User: The target is an AMP-binding enzyme C-terminal domain-containing protein from Actinomycetota.

Target sequence: MVQDRGLCSLDEEGRVTYHGRIKDMLKVGGENVAAVEIEGFLSHHPAIQLAQVVSAPDNKYVEVPAAFIQLKEGMSSTENEIIEFCKGQLSSFKIPRYVRFVTEWPMSATKIQKIRLREQIAAEIRG

Starting binder: SNDPAFMNDRQIRRFMIKLMRQAGRLVRKYFGGKVKLLLIHLFDDPQGRLILRFILFFKSGKVEVIDIKAYGKNRQQIANEFDAALKKLQ

Folding the sequences together gives this model.
Amino acid sequence: MVQDRGLCSLDEEGRVTYHGRIKDMLKVGGENVAAVEIEGFLSHHPAIQLAQVVSAPDNKYVEVPAAFIQLKEGMSSTENEIIEFCKGQLSSFKIPRYVRFVTEWPMSATKIQKIRLREQIAAEIRG
Amino acid sequence: SNDPAFMNDRQIRRFMIKLMRQAGRLVRKYFGGKVKLLLIHLFDDPQGRLILRFILFFKSGKVEVIDIKAYGKNRQQIANEFDAALKKLQ
């Protein structure tokens, strides 16, 4: 079982912040999914430098996973290729329904601001 | 125990803070003030392996990720592996 145990940050002022466990859960059609499980799996993809998974709204499942991906320098991929990478390896409700590529991450002084990513995908789905 | 696999939450907090201070000194050694944020994430992967993920956010916008398998290793062994990985990045 994938389990988050702790997150710690060091900012450019030299401040260490211990964030504790990140209980970042999605509820996909009544199923609990830890974001770190999908993020950890995606880290095995040869083209992925960093993946962050957030919830996206869905009329049928209430929430579905959306993966935001920074690719390694010089590498390319597509939404369908990433989704196909997950098939047969993750349960169907854990497979991202949306994949988006980023070159910059929305950041606070101490972490990636997943709320910004969540807002982005929600706005895209509405439009 | 010295192995983070067997630590409770309080021990993990203490371990993570000490590891971060060591990691921060190493990052400054190789990159000076070029890194705006260093994250360390401790988690179990889907295969049950205990992973320490170091994420370096450079002021340039570059992101580097170093994963170290933590099971069976003390803090100094982990720091030594991180040191070696950072040397390869510079």

Model: All structures and binding effects here are computed estimates that only experiments could confirm.

User: The first mutant carries M16I, M20Y and F57L. In the binder's helix, M16 touches target L7, C8 and Y18, and M20 touches C8, S9, L10 and V16. F57, on the second strand, meets target W105, M107 and I112. What happens?

Model: The combination is predicted to be very harmful, so the starting binder remains the parent sequence. I16 loses target L7, Y20 loses C8 and S9, and L57 keeps only M107. Thinner packing in both regions probably contributes, though no single substitution can be blamed.

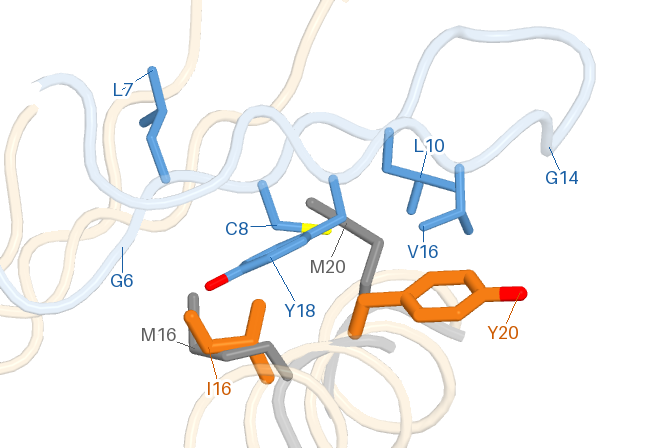
M20Y and M16I near target C8, L10, V16 and Y18, with old side chains gray, new ones orange and target residues blue. Here and below, any dashes link polar atoms that lie close in one sampled model; only those that persist from model to model count as bonds in the text.

User: What about D45S alone? D45, on the first strand, only grazes target M1, V2 and H44.

Model: It is strongly disfavored by the calculation, and the mutant cannot be placed reliably on the target. The aspartate's faint contacts do not explain so large an effect.

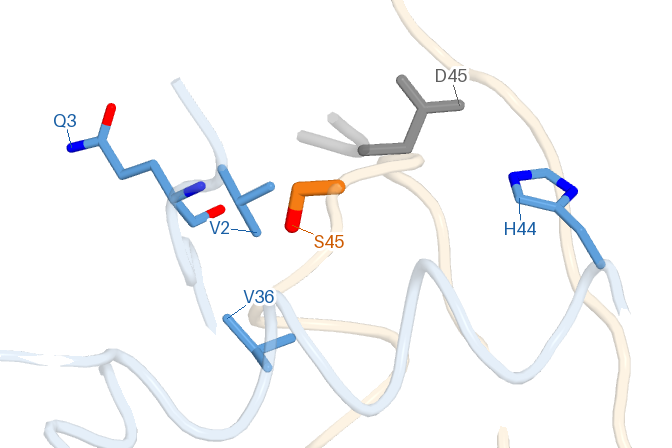
D45S laid onto the parent sequence's pose, near target V2, Q3 and H44.

User: Next come M16L, L38V and F43L. M16 lies against target L7, C8 and Y18. On the first strand, L38 has backbone pairing and packing with target L10, and F43 touches target V36.

Model: This mutant is expected to enhance affinity and becomes the parent sequence. L16 touches target G6 and Y18, V38 keeps both interactions with L10, and L43 rests on D4. All three positions stay hydrophobic, but which substitution helps is unresolved.

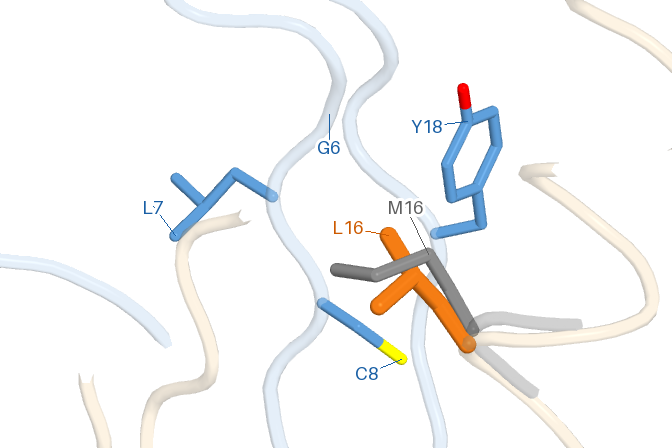
M16L beside target G6, L7, C8 and Y18.

User: How do M20R, L42M and F57Y fare? M20 covers target C8, S9, L10 and V16, L42 pairs with the backbone of R5 and G6, and F57 now touches L50, M107 and I112.

Model: They are computed to be highly unfavorable, and no dependable binding arrangement emerges. Putting a charged arginine on a largely nonpolar patch is one plausible cause, though the other substitutions could contribute.

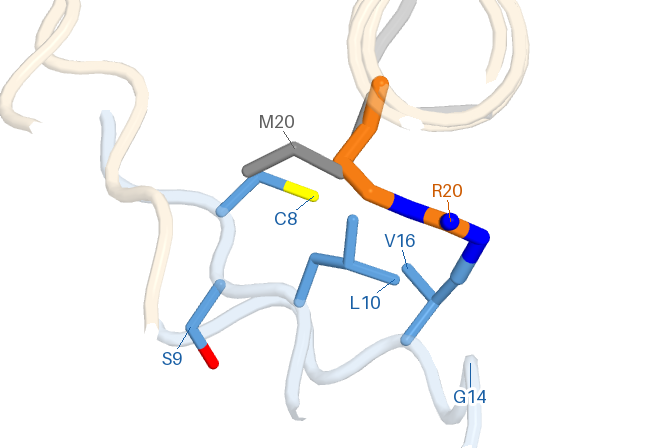
M20R with target C8, S9, L10 and V16.

User: And K36D? Binder K36 lies against target E12, and their backbones share a hydrogen bond.

Model: This substitution is expected to reduce affinity sharply. D36 keeps both interactions, while binder F57 loses target L50. The likely problem is charge, since an acid replaces a positive side chain next to a glutamate.

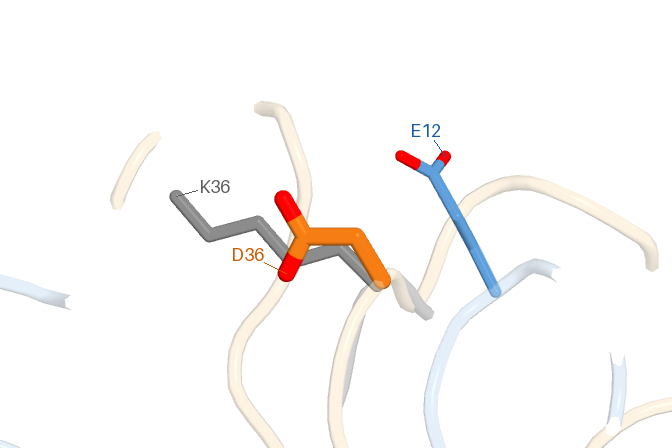
K36D next to target E12.

User: What follows from I12Q, R13F and L43T? The original residues touch target R5, Y18 and D4, respectively.

Model: The mutant is far inferior by the score. Q12 hydrogen bonds to target Y18 and the G6 backbone, and F13 still meets Y18, but T43 hardly reaches the target and binder I17 loses V16. The new hydrogen bonds may not repay the lost packing.

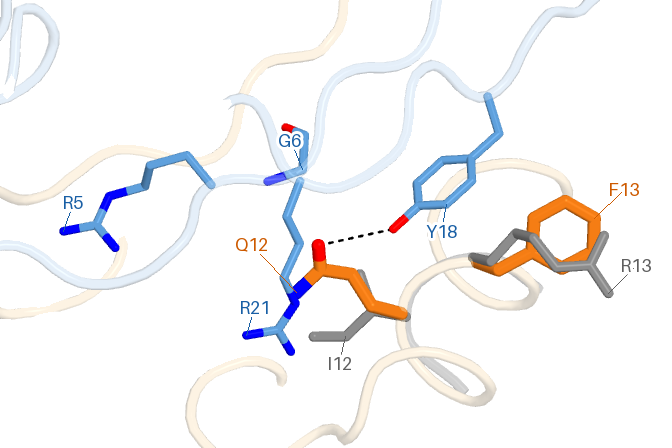
I12Q and R13F among target R5, G6, Y18 and R21.

User: Consider R21K, K36E and E64Y. Binder R21 and E64 only brush target V16 and Q49, respectively, while K36 pairs with E12.

Model: The calculation strongly disfavors this set. K21 and Y64 remain peripheral, but E36 puts its negative charge close to target E12. Repulsion would fit the K36D result, although binder V63 also loses its hydrogen bond to target Q49.

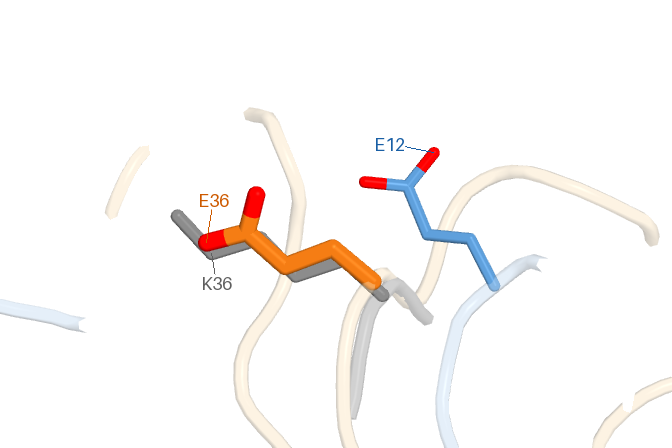
K36E next to target E12.

User: What does F57W do alone? The phenylalanine sits against target L50, M107 and I112.

Model: Tryptophan is predicted to be very harmful. It keeps target M107 and I112 and trades L50 for W105. The larger ring may fit this hydrophobic patch less well, but the contacts alone do not account for the size of the penalty.

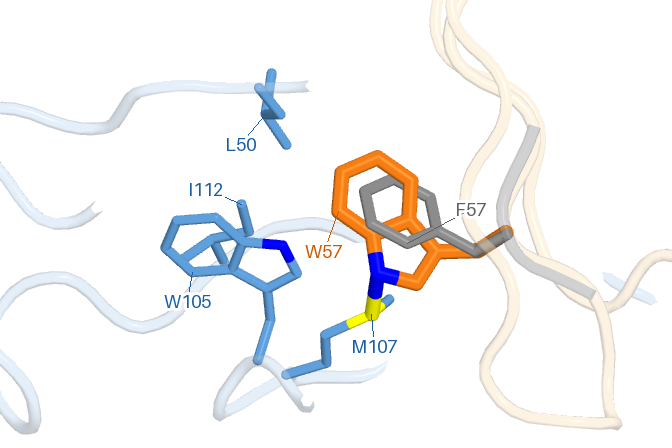
F57W among target L50, W105, M107 and I112.

User: And L16A, where the leucine touches target G6 and Y18?

Model: It is predicted to be harmless, with no real gain, so the parent sequence keeps L16. Alanine still reaches target Y18, and binder L42 picks up packing against G6, which may offset the shorter side chain.

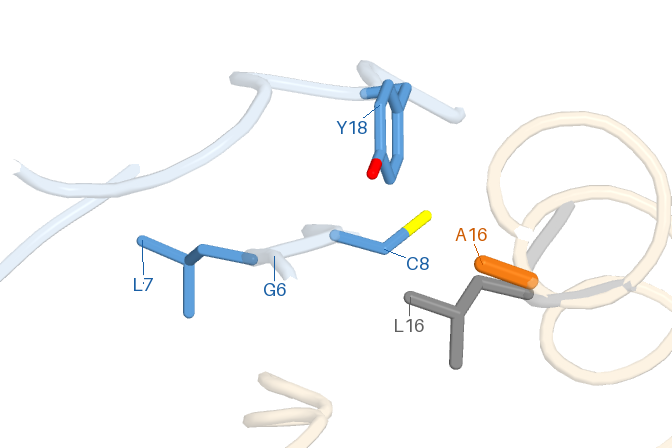
L16A beside target G6, L7, C8 and Y18.

User: Next are A5D, R21L and D44F. Binder A5 and R21 make only glancing contacts. D44 pairs with the target Q3 backbone and forms a salt bridge with R5.

Model: Together they are computed to be neutral and are not carried forward. D5 and L21 contribute little contact. F44 loses the salt bridge but retains the backbone bond and lies against target Q3 and R5, so packing may stand in for the charge pair.

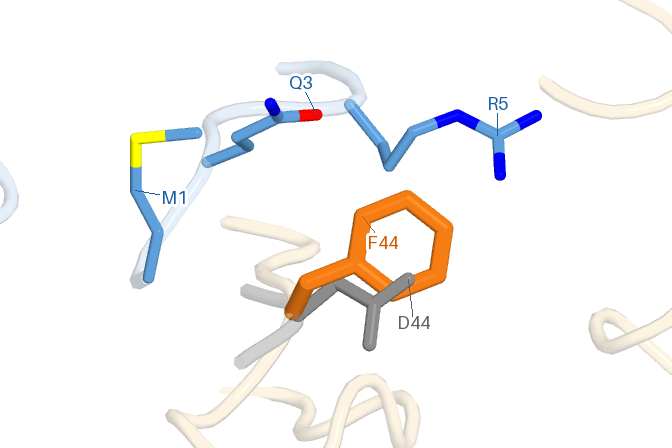
D44F near target M1, Q3 and R5.

User: What about V63A? On the third strand, V63 touches target Q70, and its backbone hydrogen bonds to Q49.

Model: Alanine is favored by the calculation and enters the parent sequence. Its backbone now bonds to target Q70, while target W105 gains a backbone hydrogen bond with binder G61 and contact with F57. The smaller side chain probably lets this strand settle closer.

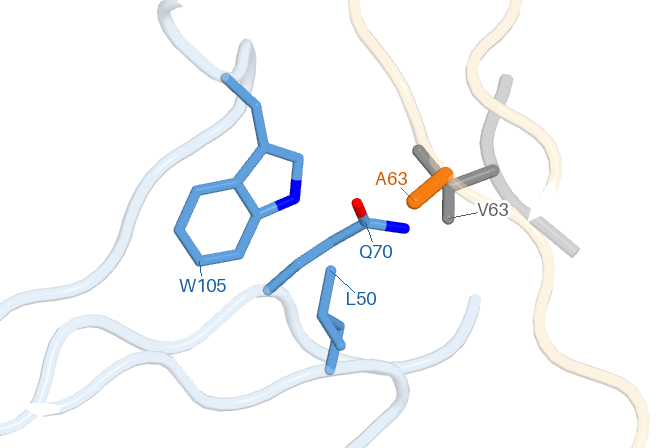
V63A with target L50, Q70 and W105.

User: Now L16M and V38L restore two starting residues, alongside F58Y. L16 touches target G6 and Y18, V38 pairs with L10, and F58 skims M107.

Model: This mutant is superior by the score and becomes the parent sequence. M16 again spans target L7, C8 and Y18, L38 keeps the L10 interactions, and Y58 stays marginal. Methionine's flexible reach may suit this surface, but its effect is not isolated, and the earlier alanine result suggests a tolerant position.

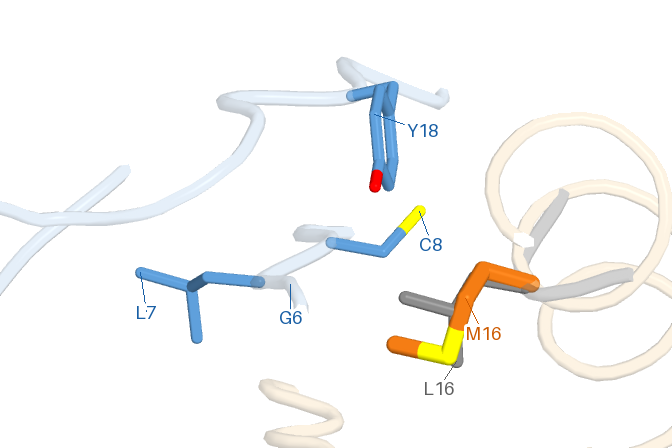
L16M beside target G6, L7, C8 and Y18.

User: How about L37K, R53S and E64D? L37 rests on target T110 and K111, while R53 and E64 hydrogen bond to target S43 and Q49, respectively.

Model: These are expected to reduce affinity greatly. K37 shifts to target M107, A109 and the S108 backbone, S53 loses S43, and D64 keeps Q49. Serine is presumably too short to replace arginine, and lysine may disturb the first strand, where binder L38 loses its packing with target L10.

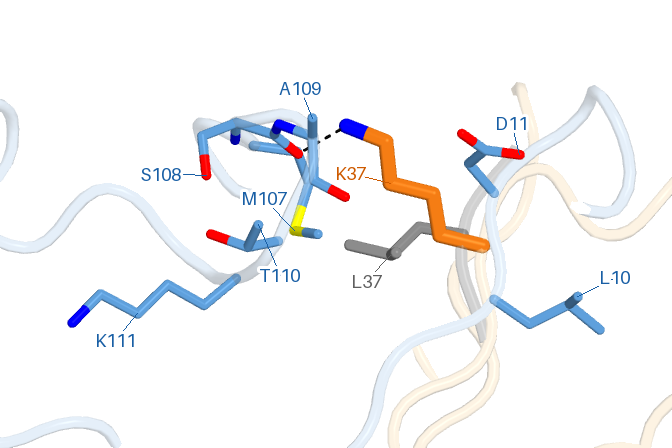
L37K near target M107, S108, A109, T110 and K111.

User: What of D9L, L39W and F57I? D9 forms a salt bridge with target R21, L39 touches S9, and F57 contacts L50, W105, M107 and I112.

Model: The trio is computed to be very unfavorable. W39 adds contacts with target L7, T110 and K111, but L9 gives up the salt bridge and I57 loses L50 and W105. Those losses may outweigh the additions, or tryptophan may itself be too bulky.

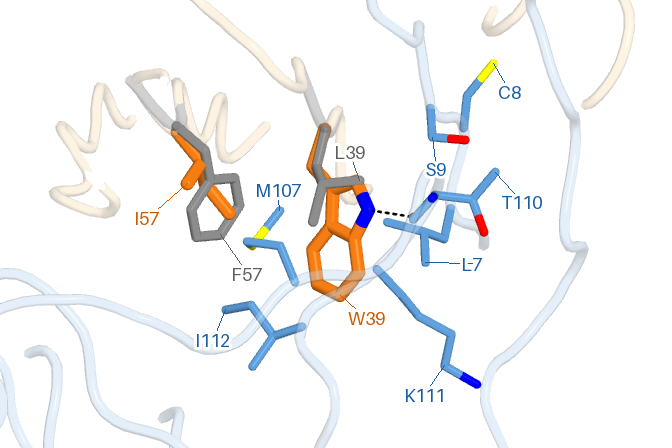
L39W and F57I among target L7, S9, M107, K111 and I112.

User: And P4I? This loop proline has only a faint contact with target R5.

Model: Affinity is expected to stay about the same, and the parent sequence keeps proline. I4 has no persistent partner on the target, consistent with a position outside the main interface.

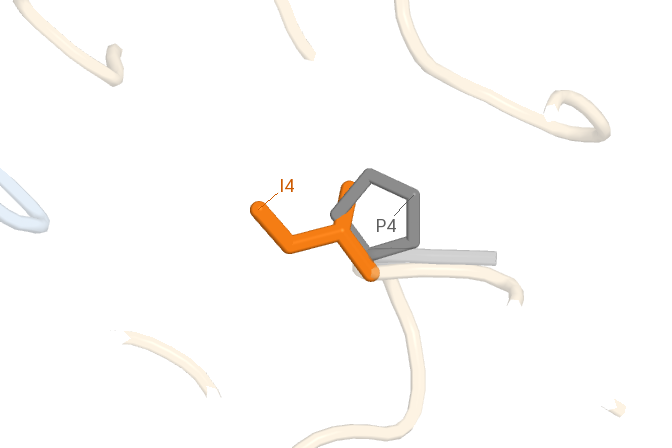
P4I, with no target residue near enough to be drawn.

User: Next are I12Y, I55Y and K59R. I12 now only brushes target R5 and Y18, I55 lies on target L50, and K59 scarcely reaches E12.

Model: The mutant is inferior by the score. Y12 hydrogen bonds to target R5, R59 forms a salt bridge with E12, and Y55 keeps L50. However, binder P46 loses target M1 and V65 loses Q49, so the larger side chains may shift the fit elsewhere.

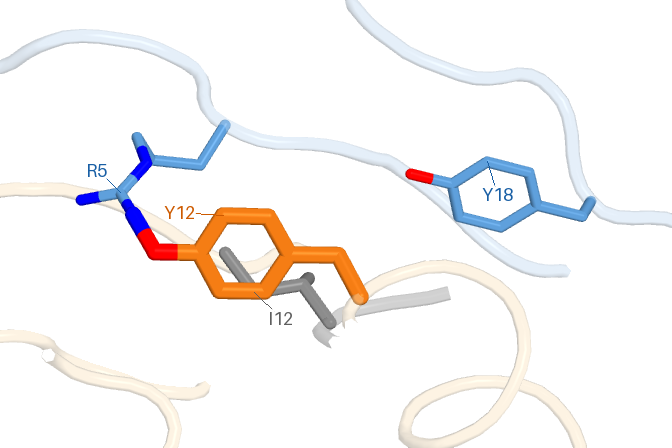
I12Y beside target R5 and Y18.

User: What happens with L38P, D44S and Y58W? L38 and D44 pair with the backbones of target L10 and Q3, D44 also bridges to R5, and Y58 grazes M107.

Model: They are predicted to be severely harmful, leaving no trustworthy model of the complex. Proline is the likeliest cause, since it lacks the amide hydrogen used in strand pairing, although the other substitutions cannot be ruled out.

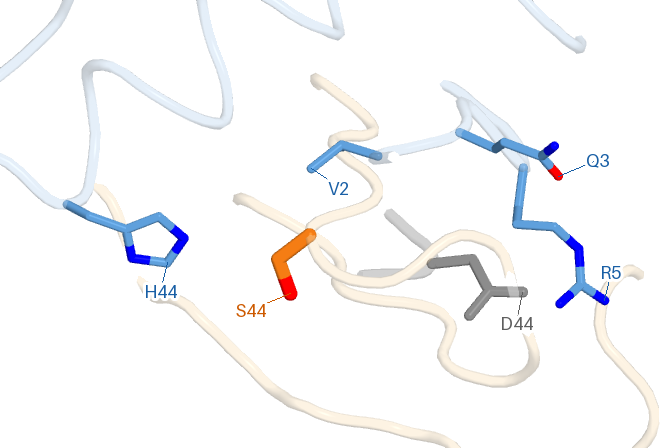
D44S laid onto the parent sequence's pose, near target V2, Q3 and R5.

User: And K36R, L39E and V65I? K36 contacts target E12 and M107, L39 touches S9, and V65 rests on Q49 and L50.

Model: This set is heavily disfavored by the calculation. R36 preserves the lysine's contacts, and E39 meets target L7 and bonds to the I112 backbone. I65 makes only weak contact, and binder R53 loses target S43. Partly burying the glutamate and loosening the third strand are both plausible costs.

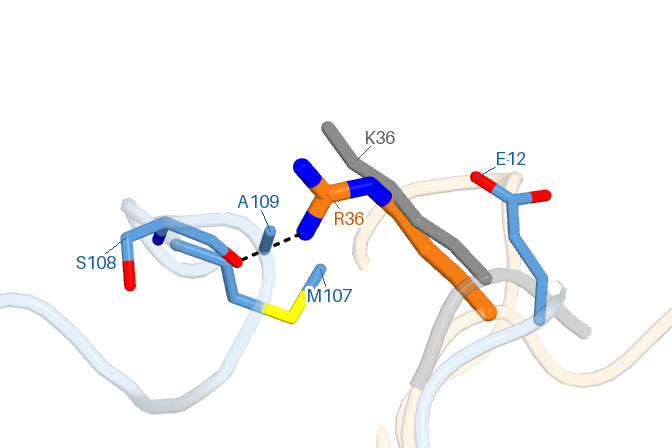
K36R with target E12, M107, S108 and A109.

User: Which design comes out best overall, and what does this target want from a binder?

Model: The best is the parent sequence established by L16M, V38L and F58Y. It differs from the start by F43L, F58Y and V63A, is far superior to it by the score, and has a confidently predicted interface.

Final binder: SNDPAFMNDRQIRRFMIKLMRQAGRLVRKYFGGKVKLLLIHLLDDPQGRLILRFILFYKSGKAEVIDIKAYGKNRQQIANEFDAALKKLQ

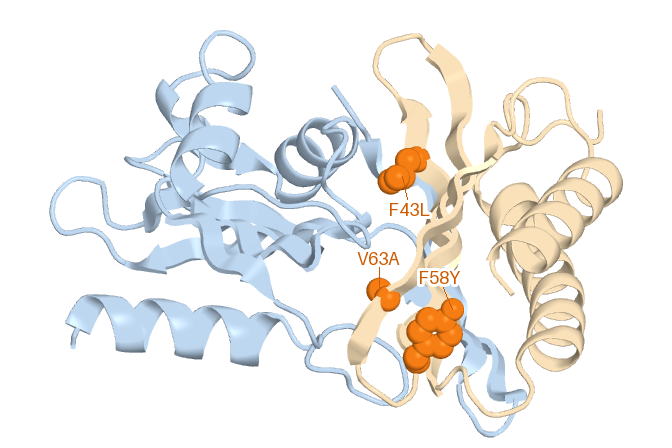
The final complex, with the target pale blue, the binder pale orange and side chains that differ from the start as orange spheres.

The predictions favor a binder strand that pairs with the target backbone, using K36, L38, I40, L42 and D44 along the target stretch from Q3 to E12. Beside it, the helix lays hydrophobic M16, I17 and M20 over the surface around target C8, V16 and Y18, and D9 forms a salt bridge with target R21. Binder position 16 tolerates several nonpolar sizes, while position 36 does best with lysine among the mutants tried.

Across the binder's other strands, the predictions favor phenylalanine at 57 against target L50, W105, M107 and I112, arginine at 53 reaching target S43, and a small alanine at 63, the only improvement shown by a single substitution.

They argue against an acid at binder position 36, serine at 45 and tryptophan at 57. With less certainty, because the substitutions come in groups, they also disfavor proline in the pairing strand and charged side chains at 20, 37 or 39.